Client: The target is the S4 RNA-binding domain of tyrosine--tRNA ligase from Mesoplasma florum: TSAIDAIVNVNAASSKREAREFINAKAISFNDVAVQDENMLLSEIKTIKNNKIIVKKGKKKYYLLEIK

The starting binder is a nanobody: EVQLLESGGGLVQPGGSLRLSCAASGFTSDDYFESWVRQAPGKGPEWVSGIFVDDGSTYYARSVKGRFTISRDNSKNTLYLQMNSLRAEDTAVYYCARGRGRTLHVFDLNYYDYRGQGTLVTVSS

A model of the two together, with the target as the first chain:
Amino acid sequence: TSAIDAIVNVNAASSKREAREFINAKAISFNDVAVQDENMLLSEIKTIKNNKIIVKKGKKKYYLLEIK
Amino acid sequence: EVQLLESGGGLVQPGGSLRLSCAASGFTSDDYFESWVRQAPGKGPEWVSGIFVDDGSTYYARSVKGRFTISRDNSKNTLYLQMNSLRAEDTAVYYCARGRGRTLHVFDLNYYDYRGQGTLVTVSS
Repeated sequence: TSAIDAIVNVNAASSKREAREFINAKAISFNDVAVQDENMLLSEIKTIKNNKIIVKKGKKKYYLLEIK
Repeated sequence: EVQLLESGGGLVQPGGSLRLSCAASGFTSDDYFESWVRQAPGKGPEWVSGIFVDDGSTYYARSVKGRFTISRDNSKNTLYLQMNSLRAEDTAVYYCARGRGRTLHVFDLNYYDYRGQGTLVTVSS
């Protein structure tokens, strides 16, 4: 599962295009890991616990992602 | 119906500490995610910290990580927030909220099933 897919799945972005814009603006992190590349995969995140990820968008917006 | 009641707010100097409590009354079930969300005067809500009830996993906003500790006493059905090294920017009304863990916008109190009335924390010299 890609970072783009995850961002859309939690409704932090309304489209894949918007998700790319947020990543390119360096506005996205997963469990405090900055997303540098729109092709980043969730498997690259070593801090996932119990299939839960906290997505940060910008400075103060947070979203909960559950991986099934 | 579950009611949530926050307590422990007050006036404290910068660098000080406070412990907030959120007592739940009424029916308690497998709630998945409990959070503290704060709102400073004239600003939108800001998610502070959350805990999954089933496994105790904790999460923190970057602005409070290392200073605040969320915890839960399951026997008392009570959520806590230990706030250390308080700063002026921590001044806000703090709300506790409870809902299912797949809720998407953790900073938006409307995404939770239950929320309290809030407790005011003022950090001022």

How does it sit on the target?

Consultant: The structures and binding changes here are computed, not measured, and reflect how a model judges each variant's interface. Numbering is sequential along each chain, with no antibody scheme.

The binder's CDR3 loop lies along a target strand, with Leu104 and Val106 forming backbone hydrogen bonds to target Leu64 and Tyr62, respectively. Binder His105 and Phe107 rest against target Tyr63. Nearby, CDR2 residue Phe52 meets target Lys52 and Leu64, while framework Trp47 covers target Ile54 and Tyr62.

Client: The first step is p.Leu104Phe/p.Val106Pro. Besides pairing with the strand, Leu104 touches target Val10 and Val106 touches target Tyr62. Tell me what these mutations do to affinity.

Consultant: They lower predicted affinity, and no reliable pose emerges. Proline lacks a backbone NH and may disrupt the strand pairing, but neither mutation can be blamed individually.

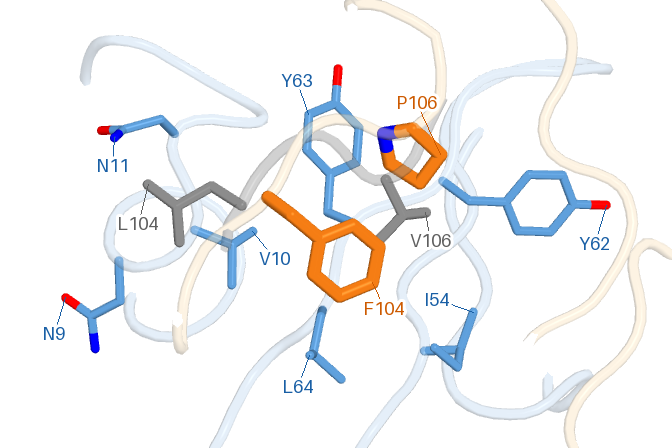
The p.Leu104Phe/p.Val106Pro variant is laid onto the earlier pose, with old side chains gray, new ones orange, and target residues including Val10, Tyr62 and Leu64 blue. Throughout, dashed lines are the polar contacts of just the one model drawn; a bond that most other predictions lack is treated as absent in the text.

Client: Binder Phe107 lies against target Lys61, Tyr62 and Tyr63. I'm curious whether p.Phe107Gly leaves the target bound more firmly than the starting design, our current lead, does.

Consultant: No, about as firmly, by prediction. Glycine only grazes target Tyr62, so the ring seems dispensable in this design.

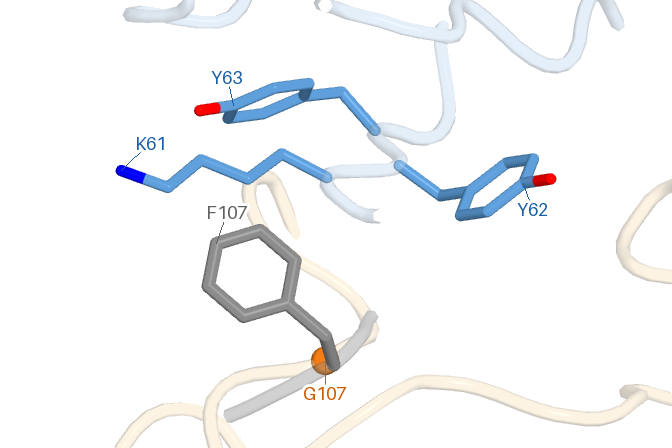
The p.Phe107Gly mutation is shown with target Lys61, Tyr62 and Tyr63.

Client: Arg102 in CDR3 just brushes target Leu64 and Glu66. Does p.Arg102Asp undermine what the current lead does well?

Consultant: Yes, it undermines predicted binding, leaving the pose uncertain. A negative charge in place of a positive one may be unwelcome near target Glu66.

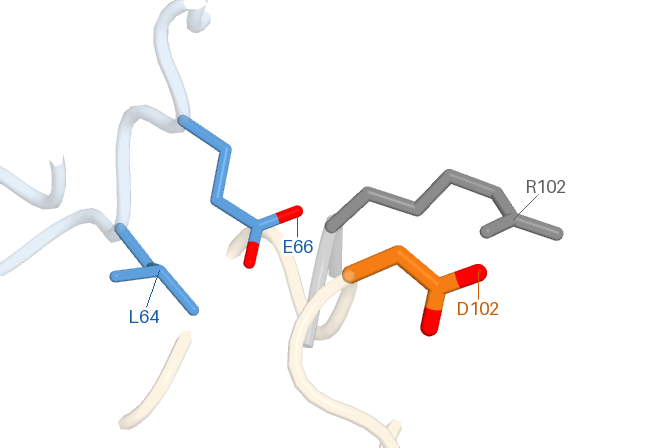
Target Leu64 and Glu66 are drawn beside p.Arg102Asp.

Client: At that same lightly touching arginine, is p.Arg102His predicted to strengthen or weaken binding?

Consultant: It is predicted to weaken it, again without a dependable pose. Histidine is mostly neutral, so both replacements may forfeit a longer-range attraction to target Glu66.

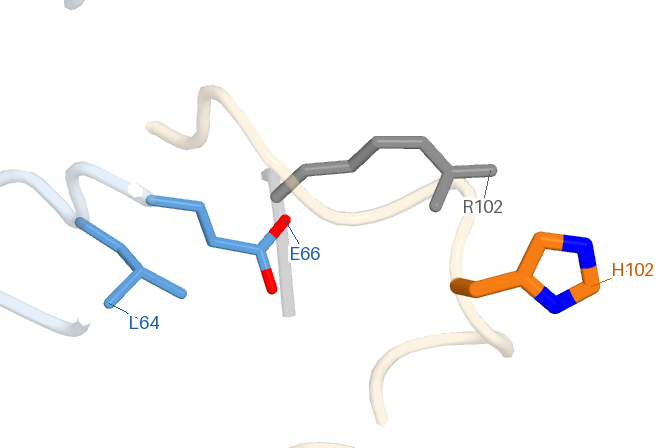
The p.Arg102His variant is laid onto the earlier pose near target Leu64 and Glu66.

Client: Tyr59 in CDR2 rests on target Ile54. Tell me whether p.Tyr59Leu binds better or worse than the current lead.

Consultant: Worse, in the model. Losing the broad aromatic surface may matter in this setting, but without a trustworthy pose the cause stays open.

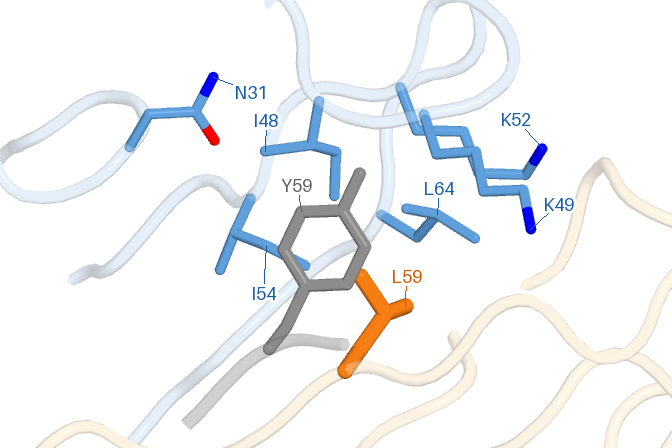
The p.Tyr59Leu mutation appears among target residues including Ile48, Ile54 and Leu64.

Client: Back at the binder residues that pair with target Leu64 and Tyr62, what does p.Leu104Gln/p.Val106Ala do to affinity?

Consultant: It leaves predicted affinity about unchanged, though the pose shifts. Gln104 skims target Glu66, and Ala106 meets target Val10. Binder His105 and Phe107 now make the backbone bonds, to target Glu66 and Leu64. The loop apparently compensates by sliding along the strand. The starting design remains the current lead.

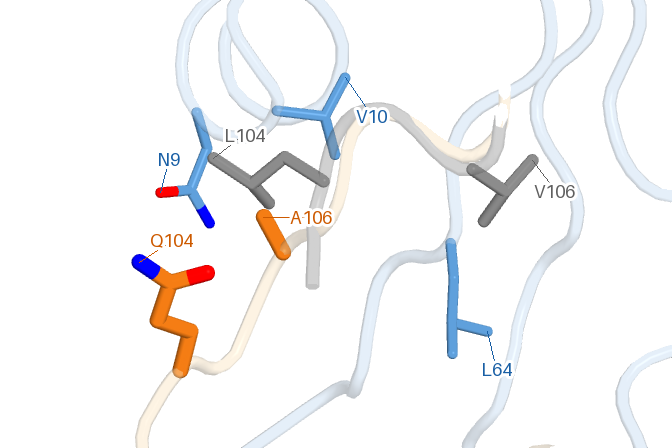
For p.Leu104Gln/p.Val106Ala, the old binder is laid onto the new pose beside target Asn9, Val10 and Leu64.

Client: I'd appreciate your insight on p.Phe107His, which changes the ring lying against target Lys61, Tyr62 and Tyr63. Is the target held more firmly?

Consultant: No, the expected hold is about as firm. Histidine still contacts target Lys61 and Tyr63 and hydrogen-bonds to the Tyr62 backbone, perhaps an even trade of packing for polar contact.

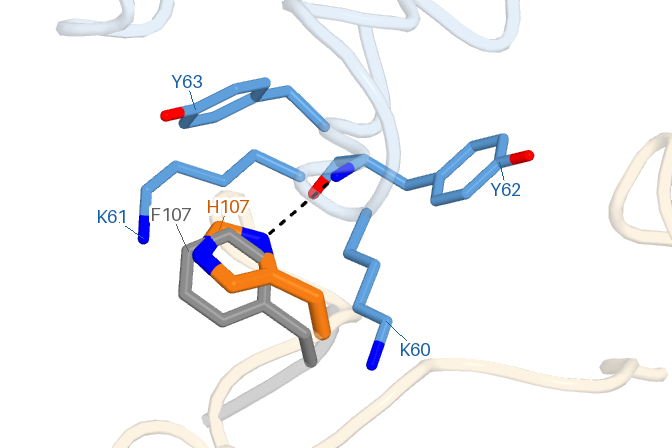
The p.Phe107His mutation is shown with target Lys60 through Tyr63.

Client: Binder His105 leans on target Tyr63. Does p.His105Phe undermine the current lead?

Consultant: Yes, modelled binding suffers, and the binder cannot be placed with confidence. A larger, nonpolar ring may fit poorly here.

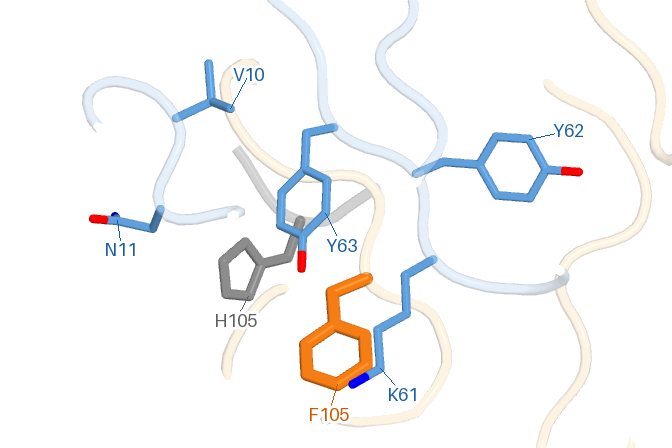
Target residues including Val10, Asn11 and Tyr63 are drawn around p.His105Phe.

Client: Binder Val106 meets target Tyr62 through both packing and a backbone bond. Is p.Val106Leu predicted to strengthen or weaken binding?

Consultant: It is predicted to strengthen it, and this becomes the current lead. Leucine keeps the backbone bond and spreads across target Tyr62, Tyr63 and Leu64, while binder Phe107 lets go of target Tyr62. The longer hydrophobic side chain probably fills this patch more completely.

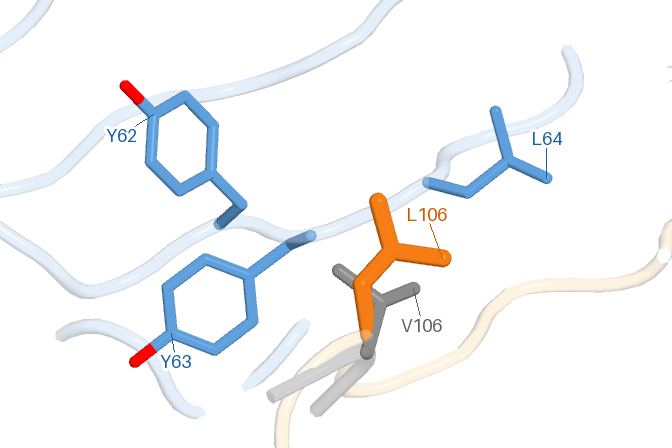
The p.Val106Leu mutation is shown with target Tyr62, Tyr63 and Leu64.

Client: With that leucine spanning target Tyr62 through Leu64, does p.Leu106Met leave binding better or worse?

Consultant: Far worse, by prediction, with no reliable pose. Methionine is also hydrophobic, which suggests that leucine's branched shape matters. Leu106 stays.

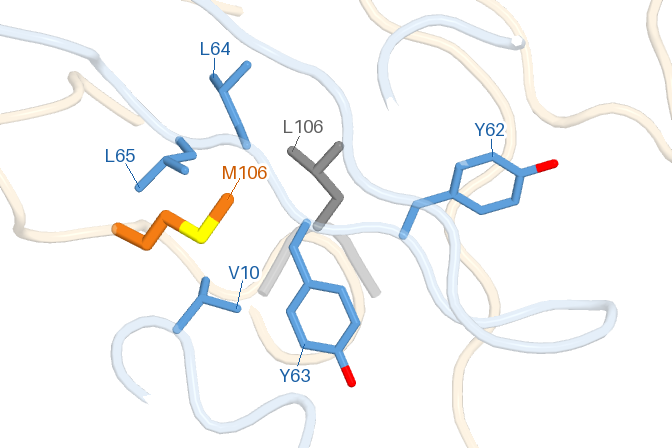
The p.Leu106Met variant is laid onto the earlier pose near target Val10 and Tyr62 through Leu65.

Client: In the current lead, Tyr59 touches target Ile54, while His105 touches target Tyr63 and hydrogen-bonds to the target's Val10 backbone. Tell me what p.Tyr59Leu/p.His105Ala does to affinity.

Consultant: It raises predicted affinity, and both mutations join Leu106 in the current lead. Leu59 contacts target Ile48 and Ile54, and Ala105 still reaches target Tyr63. Target Lys49 gains packing from binder Phe52 and a salt bridge from binder Asp54, while the bridge between binder Lys65 and target Asp32 disappears.

CDR2 may be seating better. However, p.Tyr59Leu alone fares worse in the starting design, and this step also has Leu106 present, so neither mutation earns separate credit.

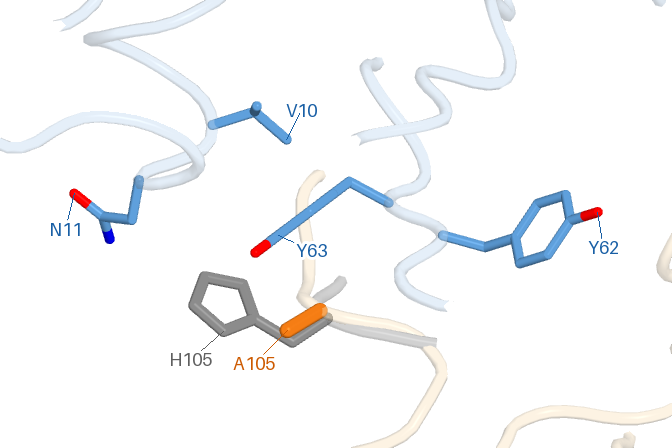
The p.His105Ala mutation is shown with target Val10, Asn11, Tyr62 and Tyr63.

Client: The backbone of CDR3 residue Gly101 hydrogen-bonds to target Lys52. I'm curious whether p.Gly101Ala grips more firmly than the current lead.

Consultant: No, the computed grip is much the same. Alanine loses that bond and only brushes target Lys52, Leu64 and Glu66, so the bond seems to contribute little.

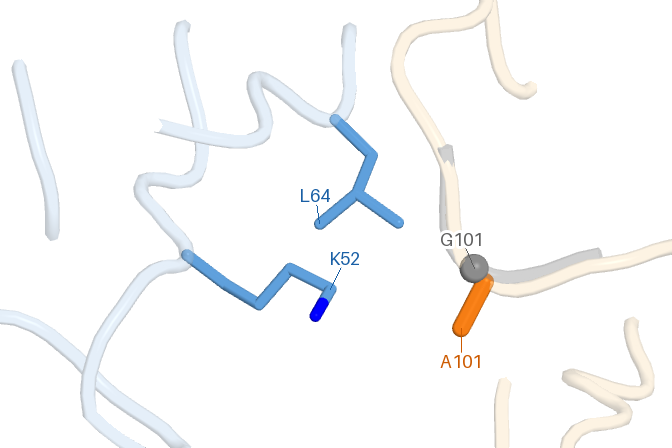
Target Lys52 and Leu64 are drawn beside p.Gly101Ala.

Client: Binder Phe107 now rests on target Lys61 and Tyr63. Does p.Phe107Gly undermine what this lead does well?

Consultant: Yes, here it undermines predicted binding, so Phe107 stays. Glycine again makes only glancing contact with target Tyr62. The ring may matter more now that its neighbours have changed, although the contacts do not establish why.

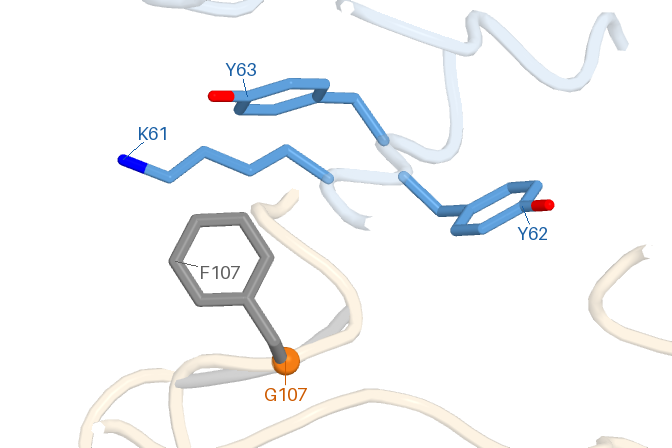
The p.Phe107Gly mutation appears beside target Lys61, Tyr62 and Tyr63.

Client: Binder Leu104 now packs against target Leu64 as well as pairing with its backbone. Is p.Leu104Gly predicted to strengthen or weaken binding?

Consultant: It is predicted to strengthen it, and Gly104 is carried into the current lead. The backbone bond survives while the packing goes. Contacts alone don't explain the gain, but glycine may let the loop settle against the strand with less strain.

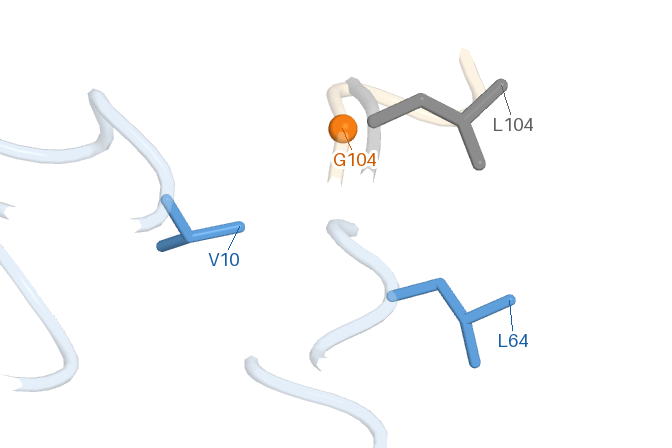
The p.Leu104Gly mutation is shown with target Val10 and Leu64.

Client: Binder Ala105 touches target Tyr63. Tell me whether p.Ala105Phe binds better or worse than the current lead.

Consultant: Worse, in the model, even though phenylalanine contacts target Asn11 and Tyr63, and binder Phe107 regains target Tyr62. Phenylalanine loses to both histidine and alanine here, suggesting that it is too bulky.

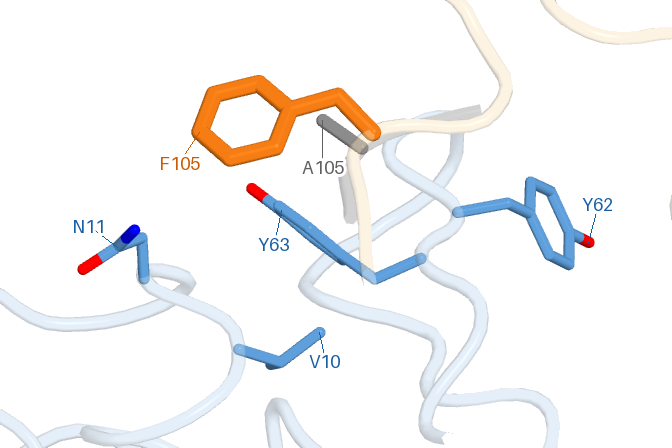
Target Val10, Asn11, Tyr62 and Tyr63 are drawn around p.Ala105Phe.

Client: Asp55 in CDR2 lies against target Lys49 and forms a salt bridge with it. What does p.Asp55Trp do to affinity?

Consultant: It lowers predicted affinity sharply. Tryptophan touches target Ile48, Lys49 and Asn50 but cannot supply the salt bridge. Other contacts rearrange: binder Phe52 leaves target Lys49 and Lys52 for Ile54, and binder Asp31 gains a bridge to target Lys52. The gains apparently cannot replace the charge pairing and original CDR2 fit.

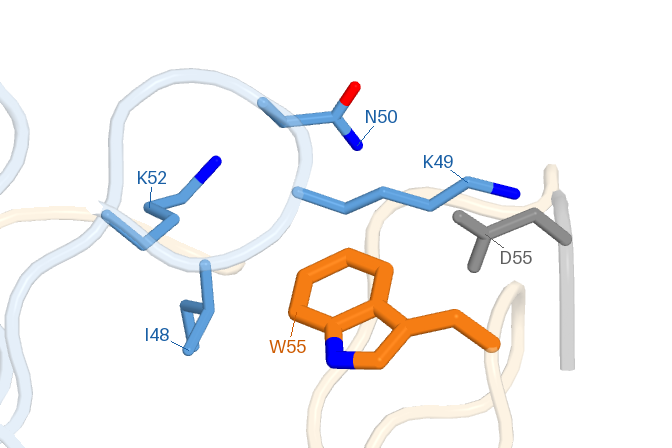
The p.Asp55Trp mutation is shown with target Ile48, Lys49, Asn50 and Lys52.

Client: Binder Leu106 still covers target Tyr62, Tyr63 and Leu64. I'd like to know whether p.Leu106Tyr holds the target more firmly.

Consultant: No, far less firmly, by prediction. Tyrosine keeps those contacts and the backbone bond and also reaches target Ile54, while binder Gly101 loses its bond to target Lys52. That hardly explains so large a drop, but a bulky ring with a polar tip may suit this patch poorly.

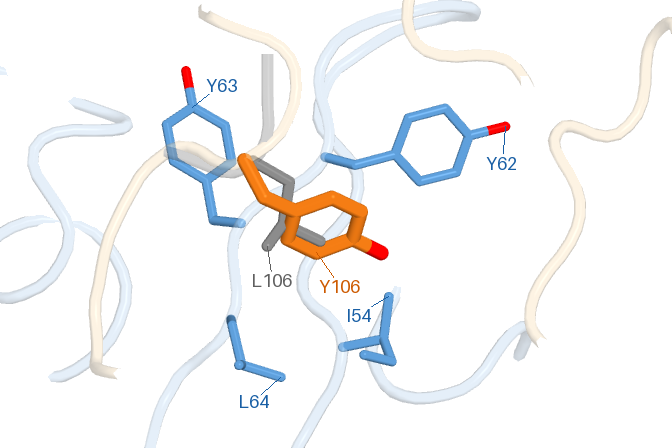
The p.Leu106Tyr mutation appears with target Ile54, Tyr62, Tyr63 and Leu64.

Client: Does p.Gly101Trp, at the glycine whose backbone bonds to target Lys52, undermine the current lead?

Consultant: No, it keeps pace in predicted binding, though it is not carried forward. Tryptophan lies against target Lys52 and hydrogen-bonds to target Glu66, and binder Leu59 picks up target Ile48. Binder Phe52 and Asp55 lose packing against target Leu64 and Lys49, respectively, so gains and losses may cancel.

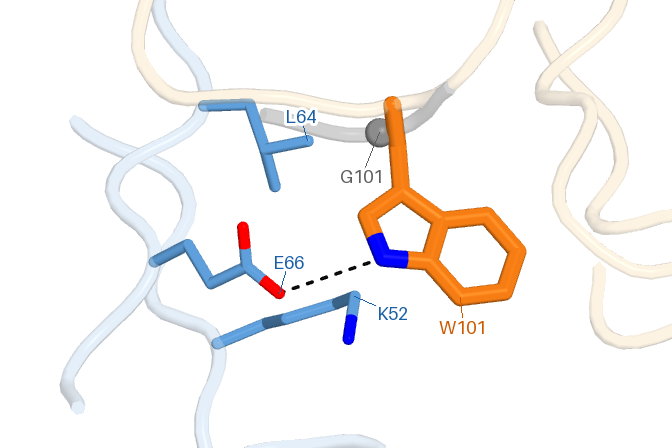
The p.Gly101Trp mutation is shown with target Lys52, Leu64 and Glu66.

Client: Which design ranks best overall?

Consultant: The one carrying p.Tyr59Leu/p.Leu104Gly/p.His105Ala/p.Val106Leu: EVQLLESGGGLVQPGGSLRLSCAASGFTSDDYFESWVRQAPGKGPEWVSGIFVDDGSTLYARSVKGRFTISRDNSKNTLYLQMNSLRAEDTAVYYCARGRGRTGALFDLNYYDYRGQGTLVTVSS

Its predicted binding is far better than the starting design's, and its interface is modelled with confidence.

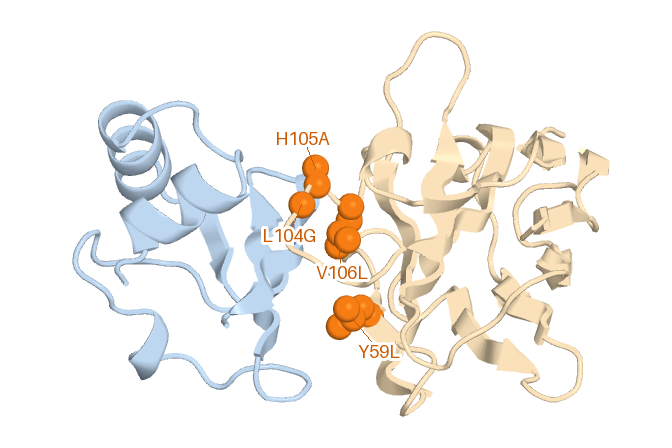
The whole final complex shows the target in pale blue and the binder in pale orange, with side chains that differ from the start as orange spheres.

Client: So what does this target want from a binder?

Consultant: The predictions favor a CDR3 that pairs its backbone with target Tyr62 and Leu64, with small residues at binder positions 104 and 105 and leucine at 106. On either side, binder Thr103 meets target Val10 and Leu65, and a ring at binder position 107 covers target Lys61 and Tyr63. Binder position 101 tolerates both small and large side chains.

In CDR2, they favor acidic Asp54 and Asp55 facing target Lys49, with binder Phe52 packed alongside. Binder Leu59 sits on target Ile54, but is supported only in company with Ala105 and Leu106. Framework Trp47 and Ala61 add packing against target Tyr62.

On the binder, the predictions argue against aspartate or histidine at 102, phenylalanine at 105, and glycine at 107 once the loop is remodelled. They argue most strongly against methionine or tyrosine at 106 and tryptophan at 55. Matching shape and charge appears to count for more here than adding bulk.